# Editing a minibinder against a thioredoxin domain-containing protein

The target was a thioredoxin domain-containing protein, possibly represented by just one of its domains.

Target sequence: MNRVLFLLLPFLFLACSREVPNQFSKEALHDVFITTQKKNIEFKEILSKYKGKKILISVWASWCPDCIEALPEEEKLQQEFKDVIYLHLSLDRSFDSWLKGIKRLEVKGEHYLIQSGWKGAFGNFLNLGWIPRYMVINEKGKIVLFKATRPTDKLIKQSLEK

Starting binder, 85 residues: DEVFERLRRYFARDFREIYRRHGRELYAIFRDFARRKRLRFNFAGFLDEFGFDEEYAQIRAFFLRRFRRDRELAAAALAQLERSQ

Backbone model:
């Protein structure tokens, strides 16, 4: 009167899954960014500025080869979806190299510097470990695409079309 | 390919140290190769040092991708690593 229940127990006790967020955390919303005029601005104010529009977020840096190689495909998205805010959030370590990078690479759209870097509140919320990193925010300010790493990811276009 | 595999083994052990010692020369080798081959290359934001492991991982992946594709480039890089060790 012995069943083999012993062999089926070990692997189901720890289901650690992180749900994909649809809203930014309070900490991320209060993270401080820098404008191209070298002024401080909280992330929530950046989002408020573009309220009512879809936003494609690109986290990048001017030193990042994969980010630079992605720019032609990002420009194709900008030509296809003209009523979208193209929001470039940079991990450049200096204001000067950031501005020079924008000019040298002719990166079009809206630009802010992530003052807190990879491991500040914004970066931690994204679980940021690779750039370029894409997110899509809908007209209501909800995150509808939390993570993509290529500008050609079909989920980007699908999120912008909805 | 023997040259690429030797480079891959160098980079697998301690890329941060490889980058500290050789990063500028590796970038220069790649830049000069791109000029000779008339490859489009707009990468003027090279940093001599990084503060995060993620940044080193980005540069490591970039170098290995390029060396895998271009044997002449890989041979020049390997010569640099072995000459300066």
């Amino acid at each position: 009167m012995n069943r083999v229940l012993f062999l089926l127990l070990p692997f189901l006790f720890l289901a650690c899954s992180r749900e994909v967020p649809n809203q930014f955390s309070k900490e991320a919303l209060h993270d401080v960014f820098i404008t191209t005029q070298k002024k401080n601005i909280e992330f929530k104010e950046i989002l408020s500025k573009y309220k009512g529009k879809k936003i494609l977020i690109s986290v990048w840096a001017s030193w990042c080869p994969d980010c630079i190689e992605a720019l032609p495909e990002e420009e194709k998205l900008q030509q296809e979806f003209k009523d979208v805010i193209y929001l470039h959030l940079s991990l450049d370590r200096s204001f000067d190299s950031w501005l020079k990078g924008i000019k040298r690479l002719e990166v079009k759209g809206e630009h802010y510097l992530i003052q807190s870097g990879w491991k500040g509140a914004f970066g931690n919320f994204l679980n940021l470990g690779w750039i370029p990193r894409y997110m899509v925010i809908n007209e209501k300010g909800k995150i509808v695409l939390f993570k993509a790493t290529r500008p050609t990811d079909k989920l980007i276009k699908q999120s912008l079309e909805k | 390919d023997e040259v690429f595999e030797r480079l891959r083994r160098y980079f697998a052990r301690d890329f941060r140290e490889i980058y500290r010692r050789h990063g500028r020369e590796l970038y220069a080798i790649f830049r000069d190769f791109a000029r000779r081959k008339r490859l489009r290359f707009n990468f003027a934001g090279f940093l001599d040092e990084f503060g995060f492991d993620e940044e080193y991982a980005q540069i490591r992946a970039f170098f290995l991708r390029r060396f895998r594709r271009d044997r002449e480039l890989a041979a020049a890089a390997l010569a640099q690593l072995e000459r300066s060790q």

The target's site centred on loop residues W63, W118, W130 and I131, beside a helix carrying P65 and the acidic D66 and E69. The binder met it with helix 3 and the preceding loop. All structures and binding effects here were computed, and none is an experimental finding.

Each trial edited the reference, meaning the best design up to that point, and was compared with it.

## Trial 1: V3D and F43P

Binder V3, in helix 1, had no lasting contact with the target, while F43, in the loop, rested on target P65. Modeling suggested that, upon these edits, the binder retained about the same affinity. Neither D3 nor P43 touched the target consistently, so the phenylalanine's contact appeared dispensable. The starting design remained the reference.

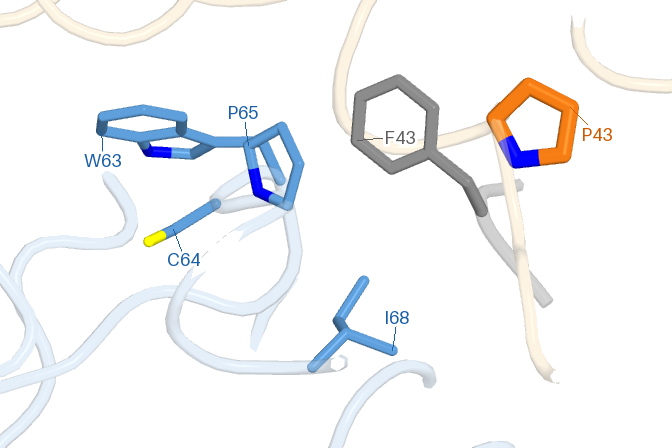
F43P near target W63, P65 and I68, with the old side chain gray, the new one orange and target residues blue. Dashes in these pictures mark polar contacts in a single prediction; the text goes by what most predictions agree on, which may be fewer bonds.

## Trial 2: Q58L and R66N

In binder helix 3, Q58 lay against target W63, W130 and I131 and hydrogen-bonded to the I131 backbone, while R66 formed a salt bridge with target E69. The edited form was predicted to grip far less tightly and was dropped. It could not be placed reliably on the target. Leucine's side chain cannot hydrogen-bond and asparagine is uncharged, so either lost interaction could have been responsible.

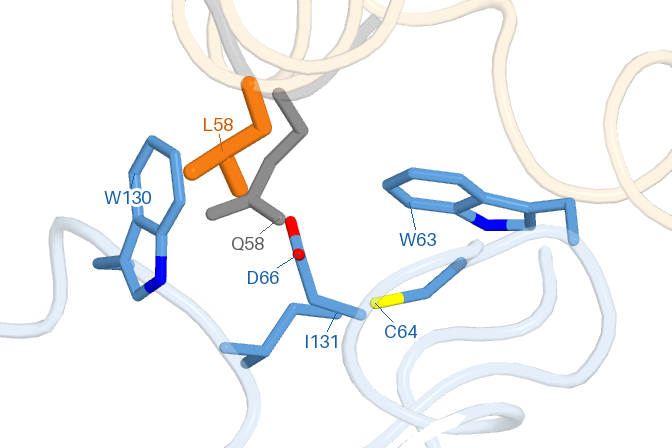
Q58L overlaid on the reference pose, with target W63, W130 and I131.

## Trial 3: E54W and E55M

Both glutamates sat early in binder helix 3. E54 touched target W118 and G129, and E55 lay against W63 and W118, hydrogen-bonding to the latter. Against the reference, predicted binding was far weaker, and the pair was discarded. No clear binding mode emerged. Tryptophan may have crowded the target's loops, and methionine is a poor substitute for a carboxylate as a hydrogen-bond acceptor.

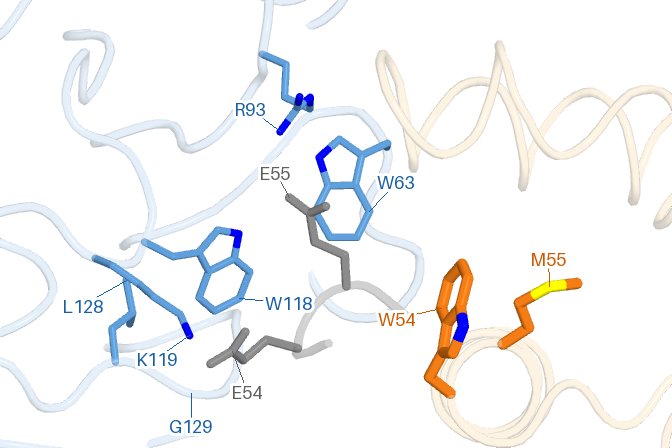
E54W and E55M overlaid on the reference pose, with target W63, W118 and G129.

## Trial 4: E54Y and F62T

Binder E54 bordered target W118 and G129, and the ring of F62, farther along helix 3, covered target P65. With these edits present, the binder's hold was expected to loosen greatly, so they were not kept. The pose became uncertain. Aromatic rings stack well on proline, which threonine cannot imitate, though the bulky tyrosine at 54 may also have contributed.

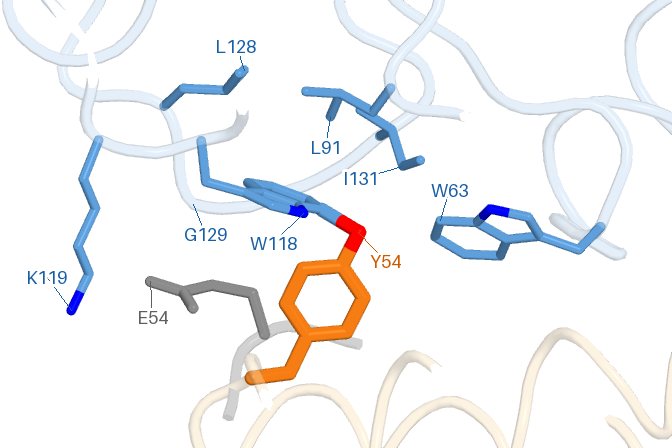
E54Y beside target W118, K119 and G129.

## Trial 5: F50V and R66P

F50, in the binder's loop, leaned on target W63, and binder R66 paired with target E69. Modeling suggested a large loss of affinity, and the reference stood. The variant had no dependable placement. Valine has less reach than phenylalanine, while proline removes the charge and probably disturbed helix 3.

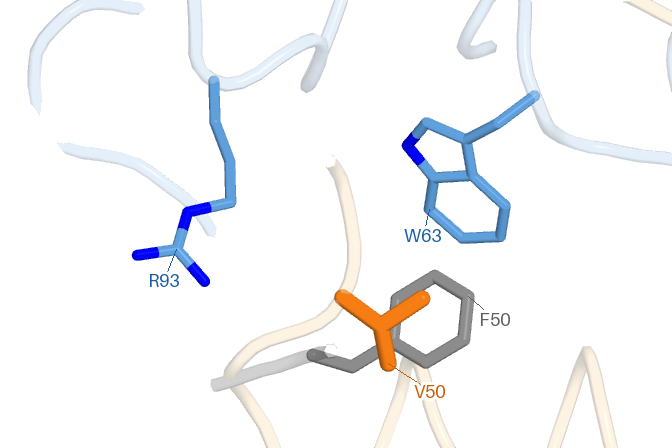
F50V near target W63 and R93.

## Trial 6: E55Q and F62M

Binder E55 accepted a hydrogen bond from target W118 and touched W63, while F62 covered target P65. This form was predicted to grip much less tightly and was set aside. Its position on the target was unresolved. Both edits roughly preserve size, which suggested that the glutamate's charge, the flat ring or both mattered beyond filling space.

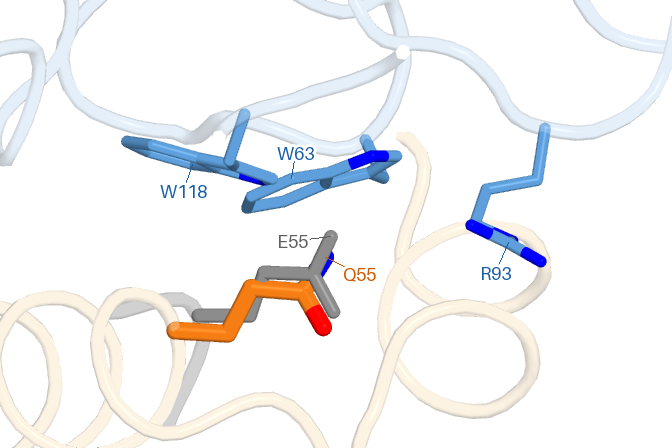
E55Q with target W63, R93 and W118.

## Trial 7: Q58H and F62L

Binder Q58 reached the backbone of target I131, between W63 and W130, and F62 sat on target P65 one helical turn away. Compared with the reference, the pair was computed to be far weaker and was dropped. No trustworthy complex resulted. Histidine can hydrogen-bond but may not have matched glutamine's geometry, and leucine offered grease without a ring.

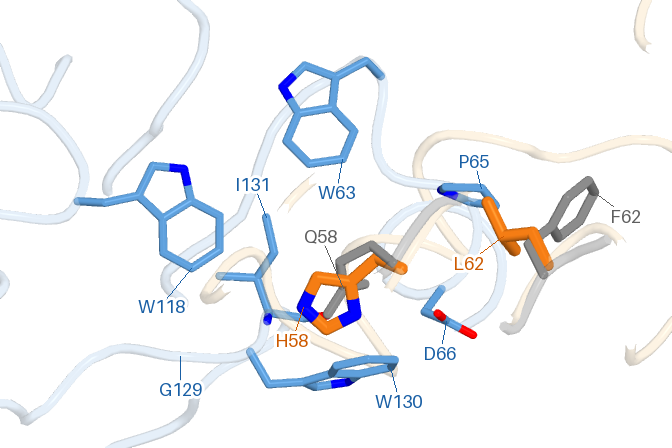
Q58H and F62L overlaid on the reference pose, with target W63, P65, W130 and I131.

## Trial 8: F52K, E54A and E55R

Binder F52, in the loop, lay against target W118 and K119, and E54 and E55 also touched W118. Given these edits, the predicted hold loosened sharply, and none was retained. The binder could not be positioned with confidence. Together they removed a ring and turned an acidic patch basic, plausibly a poor match for target K119 and nearby R93.

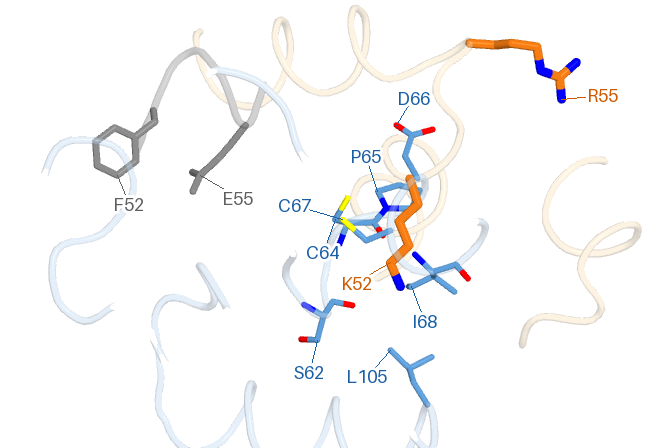
E55R and F52K overlaid on the reference pose, with target C64, P65, D66 and I68.

## Trial 9: A44K, F62L and R65A

Binder A44, in the loop, grazed target R104. In helix 3, F62 covered target P65 and R65 formed a salt bridge with target D66. Modeling suggested that the binder lost much of its affinity, leaving the reference unchanged. The docking was uncertain. Possible causes included a lysine close to the target's arginine, the missing ring and the missing salt bridge.

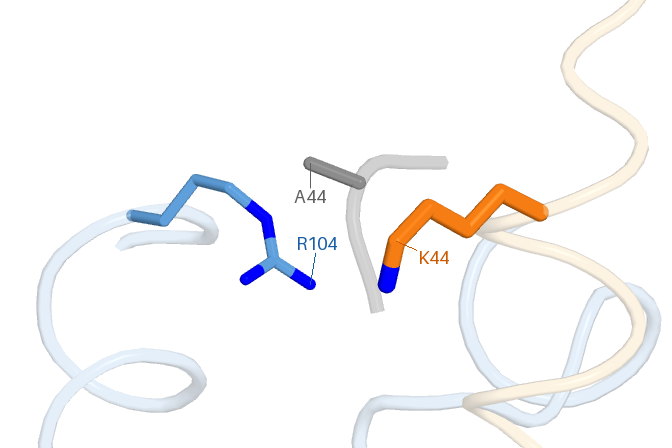
A44K overlaid on the reference pose, with target R104.

## Trial 10: F50V and R65Y

Binder F50 touched target W63, and binder R65 paired with target D66. The edited form was expected to grip far less tightly and was discarded. No reliable pose was found. Tyrosine cannot balance an aspartate's charge, but F50V had also been present in trial 5, so the blame could not be assigned.

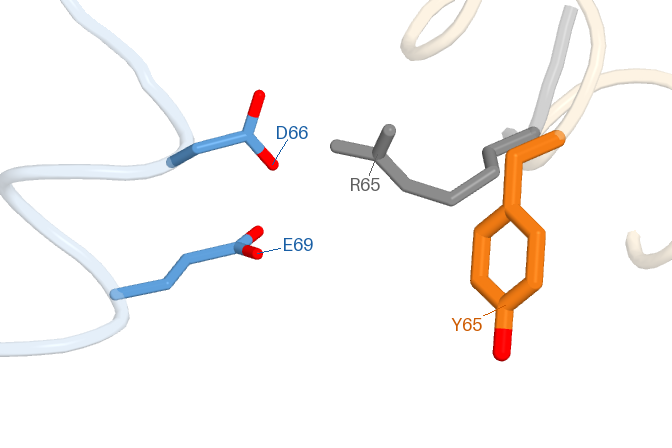
R65Y overlaid on the reference pose, with target D66 and E69.

## Trial 11: E55R and A61E

Binder E55 sat against target W63 and hydrogen-bonded to W118, while A61, in helix 3, only brushed target W130. Relative to the reference, predicted binding was much weaker, and neither edit was kept. The binding mode was unclear. Arginine cannot accept the tryptophan's hydrogen bond, a likely cost, although glutamate beside W130 may also have fitted poorly.

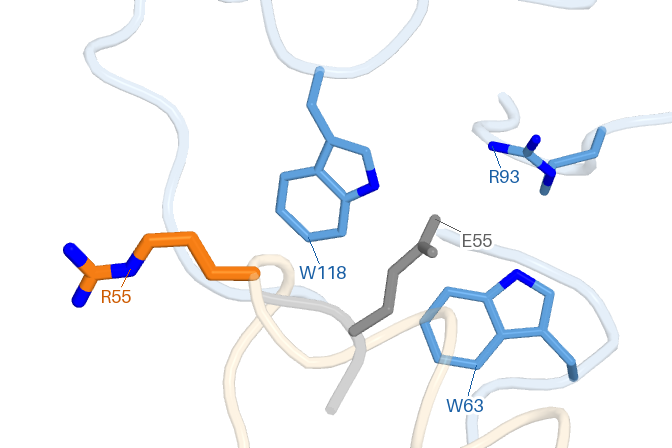
E55R overlaid on the reference pose, with target W63, R93 and W118.

## Trial 12: G45A and F52W

Both positions lay in the binder's loop. G45 made glancing contact with target S62, W63 and R104, and F52 lay against target W118 and K119. With these edits present, the binder's hold was predicted to tighten, and this variant became the reference.

W52 kept the same partners, A45 lightly touched target W63, and binder N42 came to rest on target I68. The larger ring may have covered W118 and the lysine's aliphatic stem better, and alanine may have steadied the loop. Their contributions were not separated.

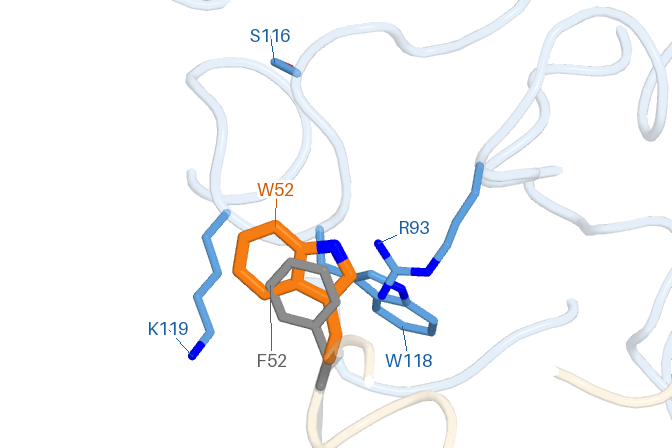
F52W with target R93, S116, W118 and K119.

## Trial 13: F43L and R66K

Binder F43 rested on target P65, and binder R66 formed its salt bridge with target E69. Modeling suggested a steep loss of affinity, so the trial 12 design remained the reference. The variant lacked a credible placement. Position 43 had tolerated proline earlier, hinting that lysine could not reproduce arginine's reach and geometry, but the contacts did not settle this.

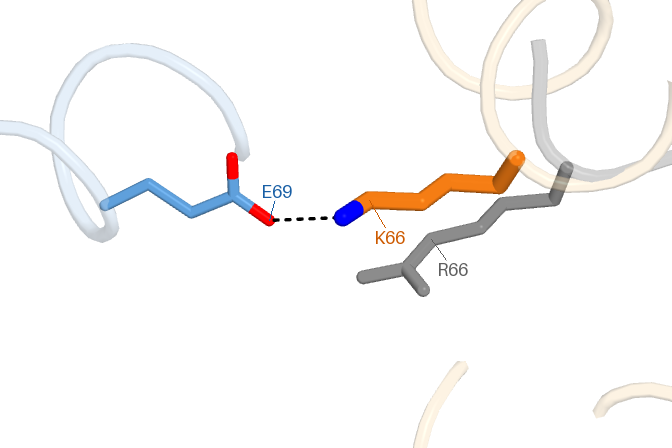
R66K beside target E69.

## Trial 14: F43L, E54Q and A57I

Binder F43 touched target P65, E54 bordered target W118 and G129, and A57, in helix 3, grazed target W130. This form was predicted to grip far less tightly and was not carried forward.

The pose shifted. L43 made no lasting contact, Q54 kept only W118, and I57 still just brushed W130. Binder F41 and F62 picked up target P65 and E69, respectively, but N42 left target I68, L47 left W63 and W52 left W118. The new contacts apparently did not make up for the loop's lost purchase, and which edit moved the binder was unclear.

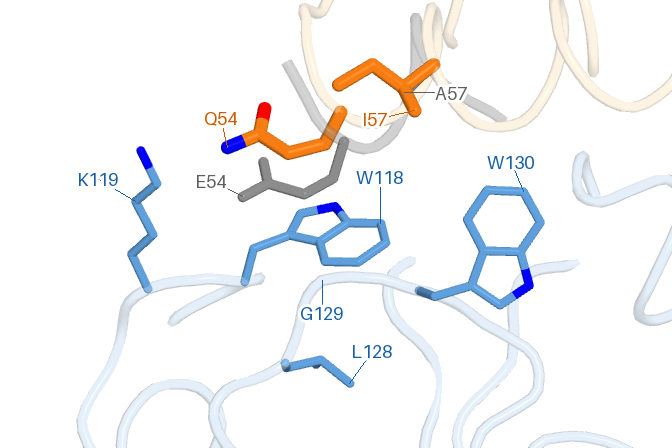
E54Q and A57I with target W118, G129 and W130.

## Trial 15: F50R, E55K and F62D

In this reference, binder F50 only skimmed target R93. E55 engaged target W63 and W118, and F62 covered target P65. Against the reference, the edits were computed to be far weaker and were dropped. The pose was undetermined. Arginine near target R93 and aspartate near target D66 and E69 could both have been repelled, and lysine could not accept the bond from W118.

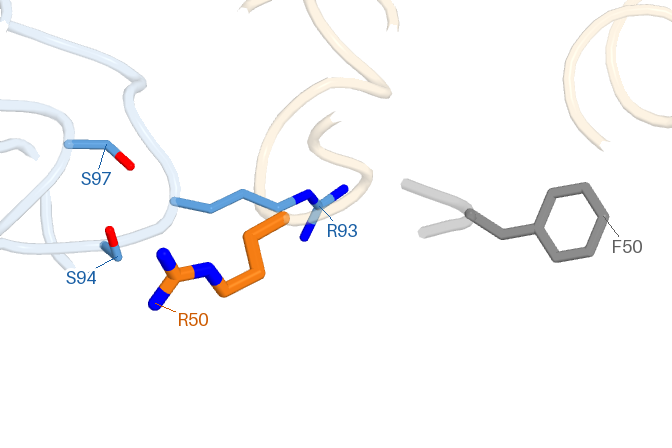
F50R overlaid on the reference pose, with target R93, S94 and S97.

## Trial 16: F43W, E54K and I59S

Binder F43 touched target P65, E54 touched target W118 and G129, and I59, in helix 3, nestled against target W63 and P65. With these edits in place, the modelled hold loosened greatly, and the reference stayed. No convincing complex formed. Serine probably left a gap in the hydrophobic contact, though lysine near target K119 or the larger ring at 43 could also have hurt.

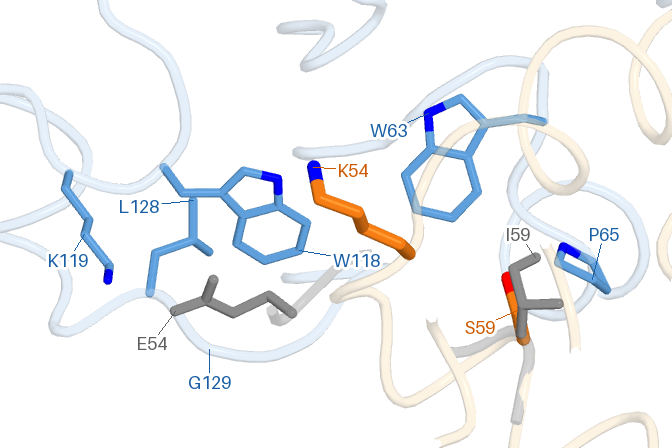
E54K and I59S overlaid on the reference pose, with target W63, P65, W118 and K119.

## Trial 17: A44L, F50V and E54S

Binder A44 lightly touched target I68 and R104, F50 skimmed target R93, and E54 lay by target W118 and G129. Modeling suggested that affinity fell substantially, and the set was discarded. The binder's placement was unreliable. Leucine may have crowded the loop's approach while the shorter side chains gave up surface, but the contacts singled out no cause.

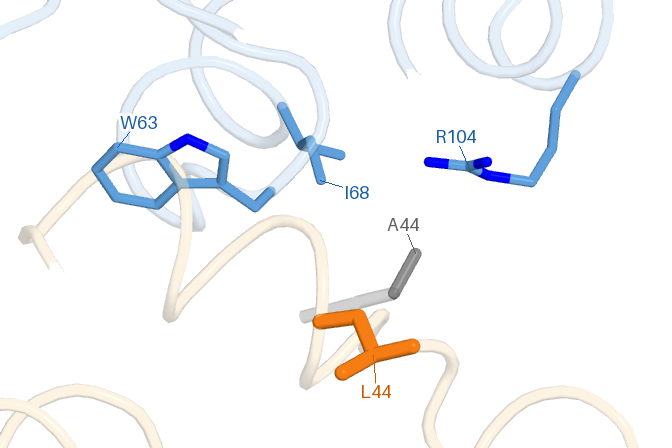
A44L overlaid on the reference pose, with target W63, I68 and R104.

## Trial 18: N42R, A61S and F62Y

Binder N42, in the loop, rested on target I68. In helix 3, A61 now lay against target W130 and F62 covered target P65. The edited form was predicted to grip more tightly and became the reference.

R42 stretched along target L71 and L105, formed a salt bridge with E75 and hydrogen-bonded to the L105 backbone. Y62 stayed on target P65 while also touching and hydrogen-bonding to E69, and S61 remained against W130. The backbone of binder F43 gained a hydrogen bond to target R104, whereas Q58 lost contact with target W63. Arginine's long stem and charged tip, and tyrosine's added hydroxyl on a preserved ring, plausibly explained the gain, although no edit was tested alone.

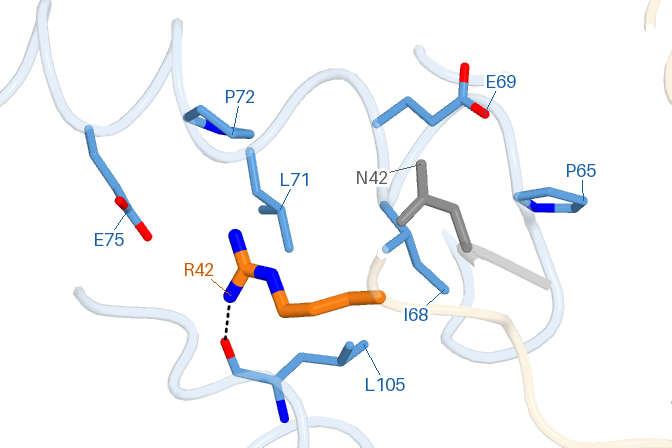
N42R with target I68, L71, E75 and L105.

## The resulting design

The best design overall carried G45A and F52W from trial 12, and N42R, A61S and F62Y from trial 18. It was predicted to bind far better than the start, with a confidently modelled interface.

Final sequence: DEVFERLRRYFARDFREIYRRHGRELYAIFRDFARRKRLRFRFAAFLDEFGWDEEYAQIRSYFLRRFRRDRELAAAALAQLERSQ

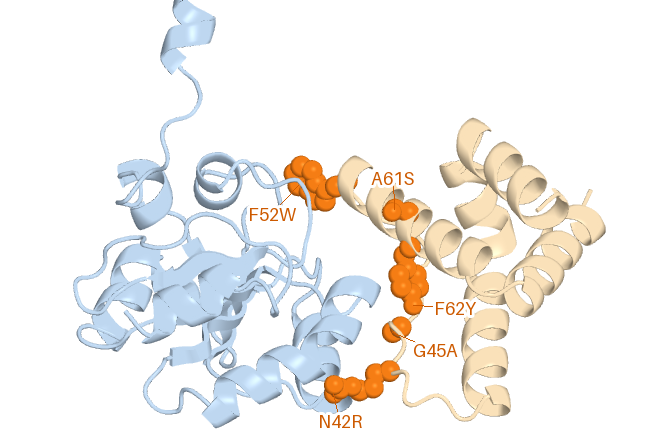
The final complex, with the target pale blue, the binder pale orange and side chains that differ from the start as orange spheres.

## What the target wanted from a binder

The predictions favored hydrophobic cover for the target's tryptophans and proline. Binder A44, L47, F50 and I59 gathered around target W63, a large aromatic at 52 lay against W118 and K119, and an aromatic at 62 covered P65. Tyrosine there could also reach target E69.

They also favored well-placed polar groups. Binder E55 hydrogen-bonded to target W118, E54 paired with K119 in the final model, and Q58 bonded to the I131 backbone. Arginines at binder positions 42, 65 and 66 met target E75, D66 and E69, respectively. Positions 45 and 61 stayed small, and the side chain at 43 appeared less important.

The predictions argued against replacing binder E54, E55, Q58, R65 or R66, shrinking F50 or I59, removing the ring at 52 or 62, or enlarging A44. Every variant with such an edit fared much worse in the models, even when the substitution was conservative. Because edits always came in groups, these warnings applied more firmly to the combinations than to any single position.